Designing a nanobody against a NIPSNAP domain-containing protein

How does a binder hold a surface that is partly greasy and partly charged? The site on our target, a NIPSNAP domain-containing protein, mixes small nonpolar residues, mostly on helices, with aromatic rings, glycines and acidic side chains. Nonpolar surface generally rewards a close fit, while acidic groups are costly to take out of water unless they find a partner.

The target sequence: MTSQLRIYTMKPGAMEPFVALWREHVVPARAVYGFGVTGSWTTPDGAEFVWVVEFDGDLAAFEAADKAYYDSPERAALPTSPAEYIASMDLRMLAPVA

The starting binder, a nanobody of 115 residues: QVQLVESGGALVQPGGSLRLSCAASGFTLSDYAVRWYRQAPGKEREWVAGMIMKISYTSYEDSVKGRFTISRDDARNTVYLQMNSLKPEDTAVYYCNVYYRRDYWGQGTQVTVSS

Predicted complex (target, then binder):
């Protein structure tokens, strides 16, 4: 299991349309390439969307799947680019706490 | 209607081999990621292996690497799990899974490794 924390700072007014895009289109498109969702949250101030993407495999497998997803026709077919809603991103690889 | 059907589970001796099948209907399996899970009695379901069908990329849980191999037959809309060098710890119900707008699971096939 490989996991990545994704923290998006949202543009003003973008949270609701982003979450709709994410749930309806982004999650299914990533699933074609083997990705799952550990969880999703917003911060209490409503400014950030936080989610953890997971992949059943090691880091090399995660990176190969991630490249395939970003190059994919499924990603290209999203009705709106996620970048239109996101002001900035912070992405971090996660390790489990034993 | 989307369905997954696992088959090929049996009782085998330690060191033996089995090939499991996951046959899909209602969608084209080669457009998705296919995953194998297993569940031993009293345990949670655990991931075993997966294939990103679009790019033929396979990945395996550490305890099965080198022993288990995923393969495919697109003409039959089927994915296989070849299990070699079986151990008693591999005893479980094996499930295949595909996410296609939601998770789809088969009913499972029992693998028992015992003398």
């Amino acid at each position: 299991m490989t996991s990545q924390l994704r923290i998006y700072t949202m543009k003003p007014g973008a949270m609701e349309p982003f979450v709709a895009l994410w749930r309806e289109h982004v999650v299914p498109a990533r699933a074609v390439y083997g990705f799952g969702v550990t969880g999703s949250w917003t911060t209490p101030d409503g400014a950030e969307f936080v989610w953890v993407v997971e992949f059943d495999g090691d880091l090399a497998a995660f990176e190969a799947a991630d490249k395939a997803y970003y190059d994919s026709p499924e990603r290209a077919a999203l009705p709106t680019s996620p970048a239109e809603y996101i002001a900035s991103m912070d992405l971090r690889m996660l390790a489990p706490v034993a | 209607q989307v369905q997954l059907v696992e088959s090929g589970g049996a009782l085998v001796q330690p060191g033996g081999s089995l090939r499991l099948s996951c046959a899909a209907s209602g969608f084209t399996l080669s457009d998705y990621a296919v995953r194998w899970y297993r569940q031993a009695p009293g345990k949670e379901r655990e991931w075993v292996a997966g294939m990103i069908m679009k790019i033929s990329y396979t990945s395996y849980e550490d305890s099965v690497k080198g022993r288990f191999t995923i393969s495919r037959d697109d003409a039959r809309n089927t994915v296989y799990l070849q299990m070699n060098s079986l151990k008693p710890e591999d005893t479980a119900v094996y499930y295949c899974n595909v996410y296609y707008r939601r998770d789809y699971w088969g009913q499972g096939t029992q693998v028992t490794v015992s003398s």

Every structure and outcome here is a computed prediction, and none comes from an experiment. Numbering runs sequentially along each chain and follows no antibody scheme. Target residues are always marked as such, and all others belong to the binder. Each round makes its swaps on the baseline, the best design so far.

Round 1. Problem: Could A33Y in CDR1, together with Y57H in CDR2, cost the binder some of its grip? Solution: Yes, the predicted grip loosens. In the baseline, A33 makes a backbone-to-backbone hydrogen bond with target V32, and Y57 rests on target A61 and A64. The variant cannot be placed reliably on the target. A bulky tyrosine may crowd the backbone contact, or the more polar histidine may suit the alanines poorly, but the paired swaps leave the blame undecided. Neither is kept.

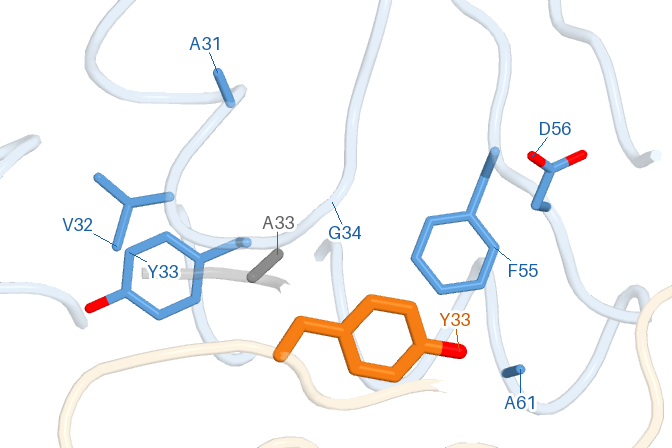
A33Y near target A31, V32, Y33 and G34, with the old side chain gray, the new one orange and target residues blue. In every panel, a dashed line is a polar contact in that particular model; the text goes by what most predictions agree on, which may be fewer bonds.

Round 2. Problem: Is the Y32W variant predicted to be the better binder? Solution: No, it is predicted to be comparable. Y32 in CDR1 lies against target V32, and the larger tryptophan reaches target A31 as well. Covering more nonpolar surface brings no clear benefit here, so the tyrosine stays.

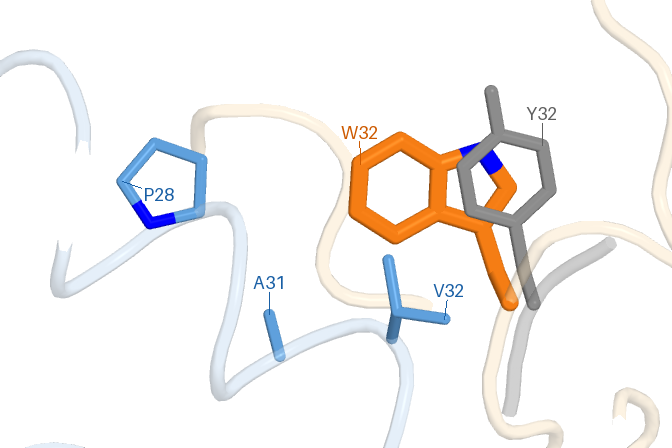
Y32W beside target P28, A31 and V32.

Round 3. Problem: Which better describes the I52W variant, a stronger binder than the baseline or a weaker one? Solution: A weaker one, by prediction. I52 in CDR2 nestles among target Y33, F55 and A65, whereas the tryptophan variant has no convincing bound arrangement. Both side chains are hydrophobic, so the likely trouble is fitting a broad, rigid ring where a compact branched chain sits. I52 stays.

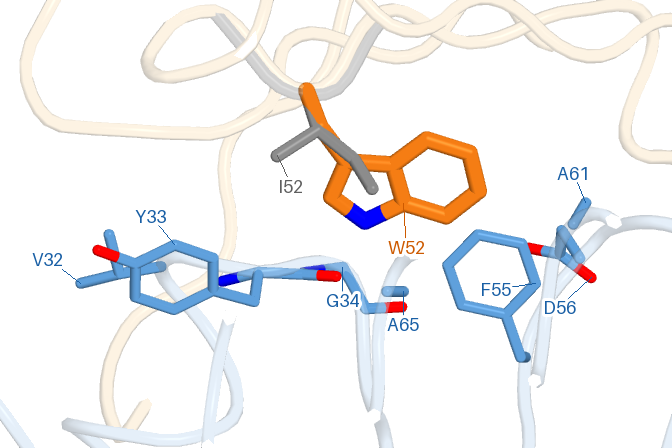
I52W laid onto the earlier design's pose, among target Y33, G34, F55 and A65.

Round 4. Problem: What is the impact of I55E on binding strength? Solution: Predicted binding strength decreases. I55 in CDR2 touches target A68 on a helix, and with glutamate the binder's position becomes uncertain. An alanine methyl group offers a carboxylate nothing in return for lost water, and the site is already acidic, which may add repulsion. We keep the isoleucine.

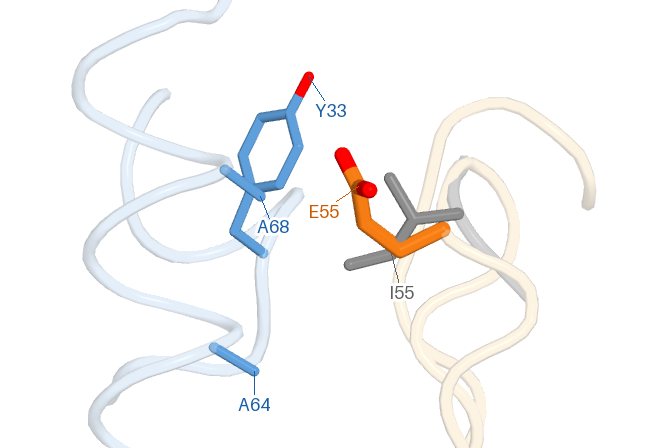
I55E superimposed on the earlier design's pose, near target Y33, A64 and A68.

Round 5. Problem: What is your call on I55R with S59D, both in CDR2: keep, cut or indifferent? Solution: Cut, since modelled binding worsens. The baseline has I55 against target A68 and S59 hydrogen-bonded to the backbone of target D56, but the variant yields no dependable complex. Arginine puts a charge at a nonpolar contact, and aspartate brings one acid toward another. Either could be responsible.

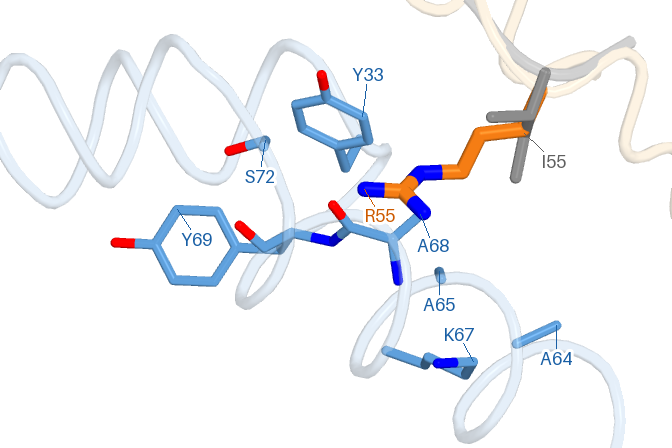
I55R laid onto the earlier design's pose, near target Y33, A64, K67 and A68.

Round 6. Problem: Is I52L good or bad for binding? Solution: Bad, the prediction says. Isoleucine's contacts with target Y33, F55 and A65 give way to an unresolved binding mode. Leucine has the same size and much the same greasiness, but branches one carbon farther from the backbone. Taken with round 3, this suggests that the exact shape matters. The starting design remains the baseline.

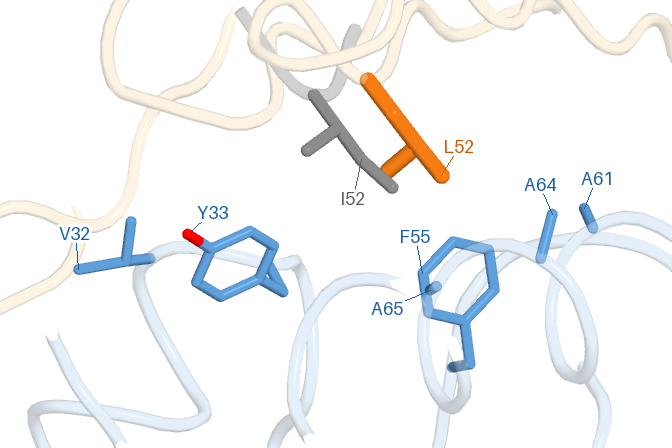
I52L among target Y33, F55 and A65.

Round 7. Problem: Could Y99R in CDR3 loosen the binder's hold on the target? Solution: No, the predicted hold tightens. Tyrosine leans on target A31, whereas arginine lies along target G36 and forms a salt bridge with target E54. Its long, positively charged side chain reaches an acid on a strand, which plausibly explains the gain. The neighbors change too: Y100 and R101 now meet target P28, and R101 hydrogen-bonds to the backbone of target E24, while Y32 leaves target V32. The benefit may therefore be spread across the loop. Y99R enters the baseline.

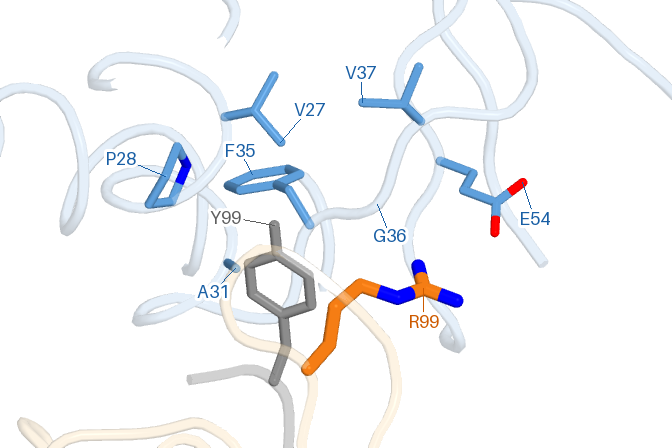
Y99R near target A31, G36, V37 and E54.

Round 8. Problem: Is R99D expected to make a better binder? Solution: No, it is predicted to be far worse. Arginine's contact with target G36 and its bridge to target E54 go, and no trustworthy arrangement emerges. Aspartate is much shorter and has the same charge as that glutamate. This supports the salt-bridge explanation, although reach and charge change together. R99 stays.

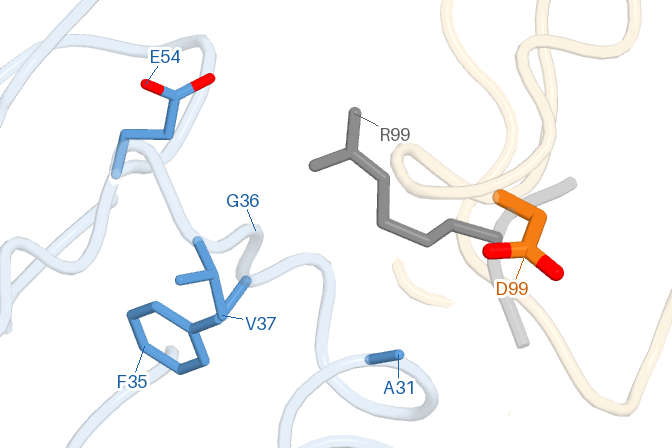
R99D near target A31, G36 and E54.

Round 9. Problem: With S59T in CDR2 and R101K in CDR3, do we have a stronger binder than the baseline or a weaker one? Solution: A stronger one, as modelled. By now S59 only grazes target D56 and A61, and threonine, with its extra methyl group, settles against target F55. R101 has a salt bridge and a backbone hydrogen bond to target E24 and touches target P28. Lysine retains only the proline contact in this model. Better packing at position 59 may outweigh that loss, but neither swap is tested alone. Both are carried forward.

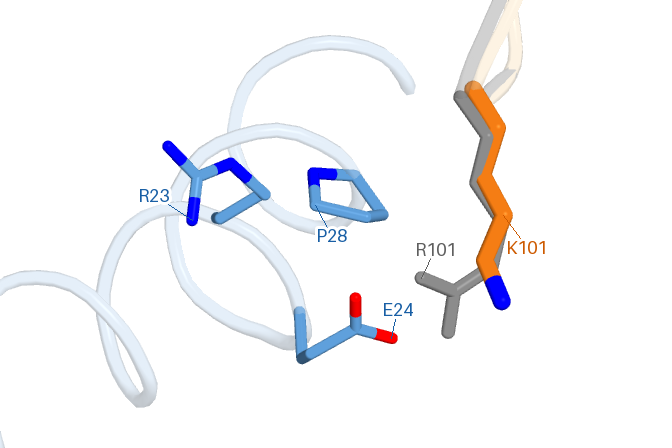
R101K beside target R23, E24 and P28.

Round 10. Problem: What does R35D do to binding strength? Solution: Computed binding strength falls sharply. In the baseline, R35 in CDR1 forms a salt bridge with target D56, and after the swap the binder has no well-defined placement. Reversing the charge probably turns an attraction into a repulsion at this target loop. R35 is retained.

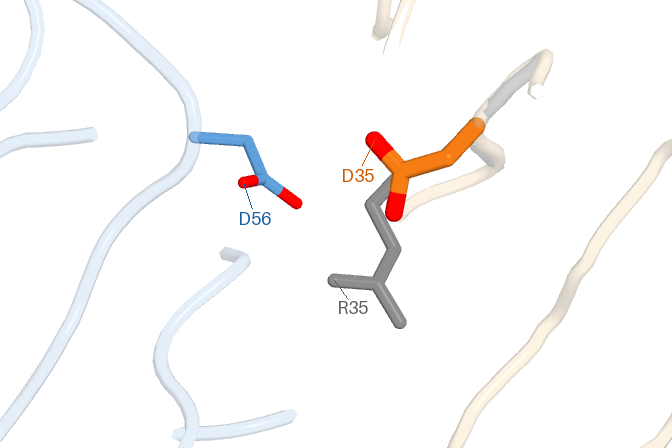
R35D overlaid on the earlier design's pose, with target D56.

Round 11. Problem: Should we keep K54L, cut it or be indifferent? Solution: Cut it, because predicted binding is much worse. K54 in CDR2 does two jobs, lying against target V32 and Y33 while its amino group pairs with target E74. The leucine variant finds no clear seat on the target. Leucine offers hydrocarbon but no charge, so the missing salt bridge is a likely cause.

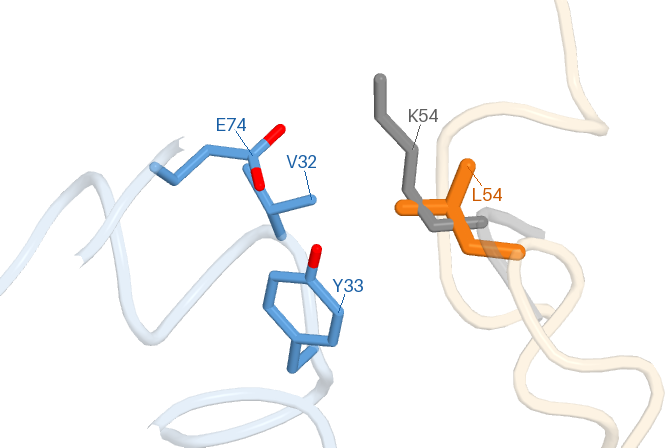
K54L with target V32, Y33 and E74.

Round 12. Problem: Good or bad for binding: Y57W? Solution: Bad, and by a large predicted margin. Tyrosine covers target A61 and A64, and tryptophan keeps both while adding target A65. These contacts do not explain the loss. The larger ring may be awkward to accommodate against the helix, but that is conjecture. The swap is dropped.

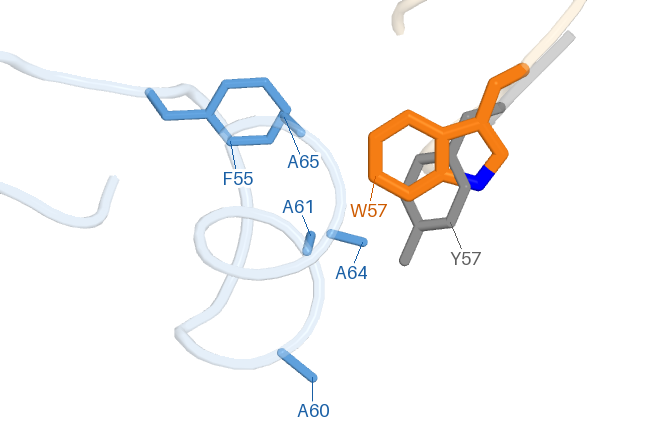
Y57W near target F55, A61, A64 and A65.

Round 13. Problem: Could Y57L cost the binder some grip? Solution: No, the modelled grip tightens. Leucine keeps the contact with target A61 and gives up target A64. Nearby, I52 gains target G34 and loses target A65, while target G57 trades its contact with framework W47 for one with T59. A smaller aliphatic side chain may let CDR2 settle more comfortably, a reading that also fits the tryptophan result. Histidine is also smaller than tyrosine, but it is polar and was tried only alongside another swap. Y57L joins the baseline.

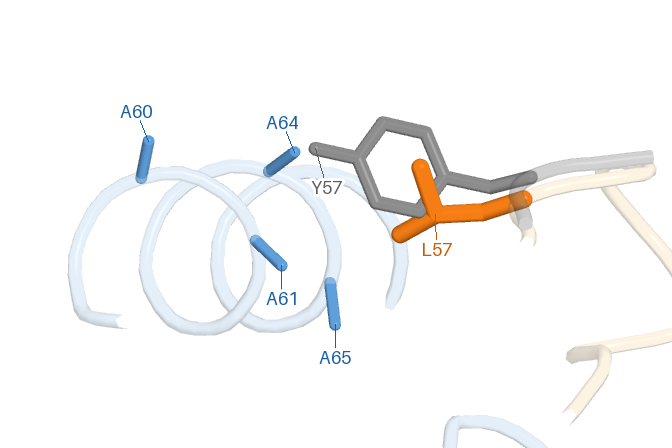
Y57L near target A60, A61, A64 and A65.

Round 14. Problem: Is the Y100L variant predicted to bind better? Solution: No, the prediction is about the same. Y100 in CDR3 rests on target P28, while leucine makes no consistent contact. Aromatic rings often pair well with proline, yet this pairing seems to contribute little. With nothing gained, Y100 stays.

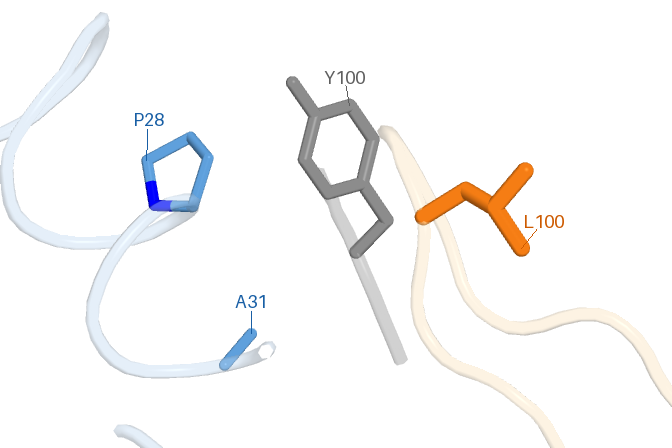
Y100L beside target P28 and A31.

Round 15. Problem: Does A33V give a stronger binder than the baseline or a weaker one? Solution: A weaker one is predicted. At this stage A33 only brushes target A31, V32 and G34, and valine does the same, so the local contacts offer no explanation. Farther off, K101 loses its contact with target P28. Extra bulk might shift how the loops sit, which would also fit the tyrosine in round 1. Alanine remains.

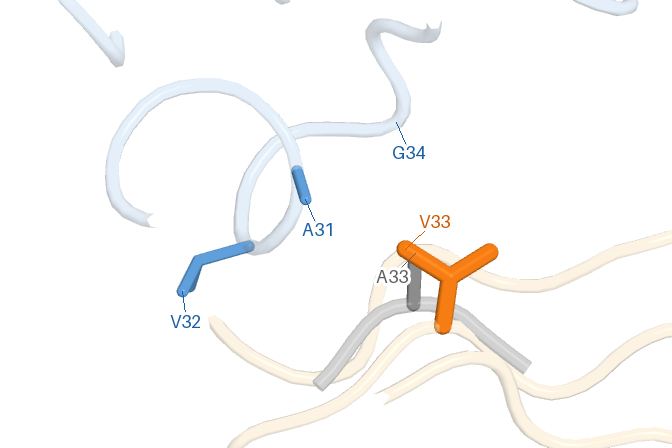
A33V next to target A31, V32 and G34.

Round 16. Problem: How do I55M and T59R together affect binding strength? Solution: Predicted strength drops steeply. I55 touches target A68, while T59 fits against target F55 and G57 and hydrogen-bonds to the backbone of target D56. The variant has no reliable docked position. Arginine may be too long for threonine's niche, even with an acid nearby, or flexible methionine may pack less well than isoleucine. We cannot separate the effects, and both swaps are discarded.

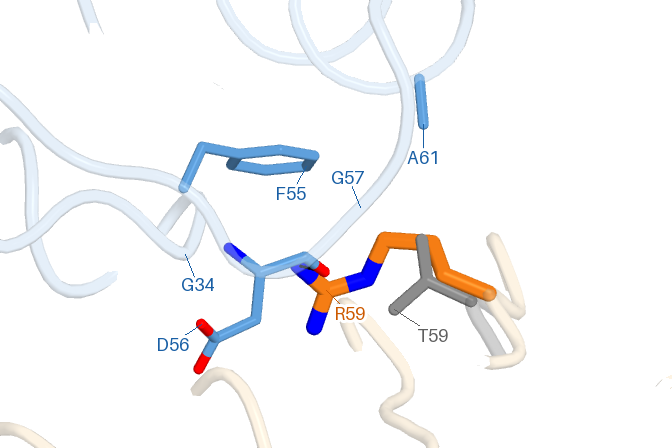
T59R near target F55, D56, G57 and A61.

Round 17. Problem: What is your call on I52M: keep, cut or indifferent? Solution: Cut, as binding is expected to be far worse. I52 now sits against target Y33, G34 and F55, and with methionine no credible complex is obtained. Methionine is nonpolar but unbranched and flexible. Since tryptophan and leucine also lose ground, the spot appears to favor isoleucine's compact shape, branched close to the backbone.

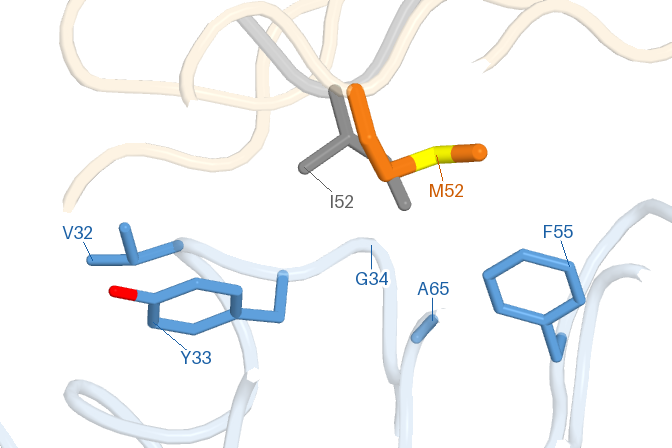
I52M among target Y33, G34, F55 and A65.

The best design is the baseline from round 13, carrying Y57L, S59T, Y99R and R101K. It is predicted to bind far better than the start, and its interface is modelled with confidence.

Its sequence: QVQLVESGGALVQPGGSLRLSCAASGFTLSDYAVRWYRQAPGKEREWVAGMIMKISLTTYEDSVKGRFTISRDDARNTVYLQMNSLKPEDTAVYYCNVRYKRDYWGQGTQVTVSS

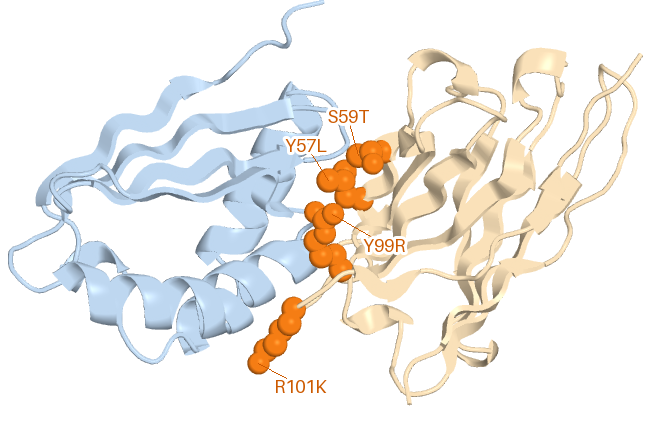
The whole final complex, with the target pale blue, the binder pale orange and the side chains that differ from the start as orange spheres.

So what does this target want from a binder? The predictions favor positive side chains placed to meet its acids: R35 with target D56, K54 with target E74, and K101, which in the final model bridges to target E24 as well as touching target P28. They also favor arginine over tyrosine or aspartate at position 99, although its bridge to target E54 from round 7 is not among the final contacts, so its exact role is uncertain.

Between the charges, the predictions favor modest, closely fitting side chains in CDR2. I52 lies against target Y33, G34 and F55, I55 on target A68, and L57 on target A61. T59, which arrived together with K101, combines packing with a hydrogen bond to the backbone of target D56, a residue that framework Y37 and W47 also engage. Position 33 seems best left small, while positions 32 and 100 tolerate the swaps tried.

The predictions argue against acids at positions 35, 55 and 99, against trading the lysine at 54 for leucine, against a larger ring at 57, and against replacing I52 even with a close chemical relative. On this surface, fit and well-placed charge appear to count for more than added bulk.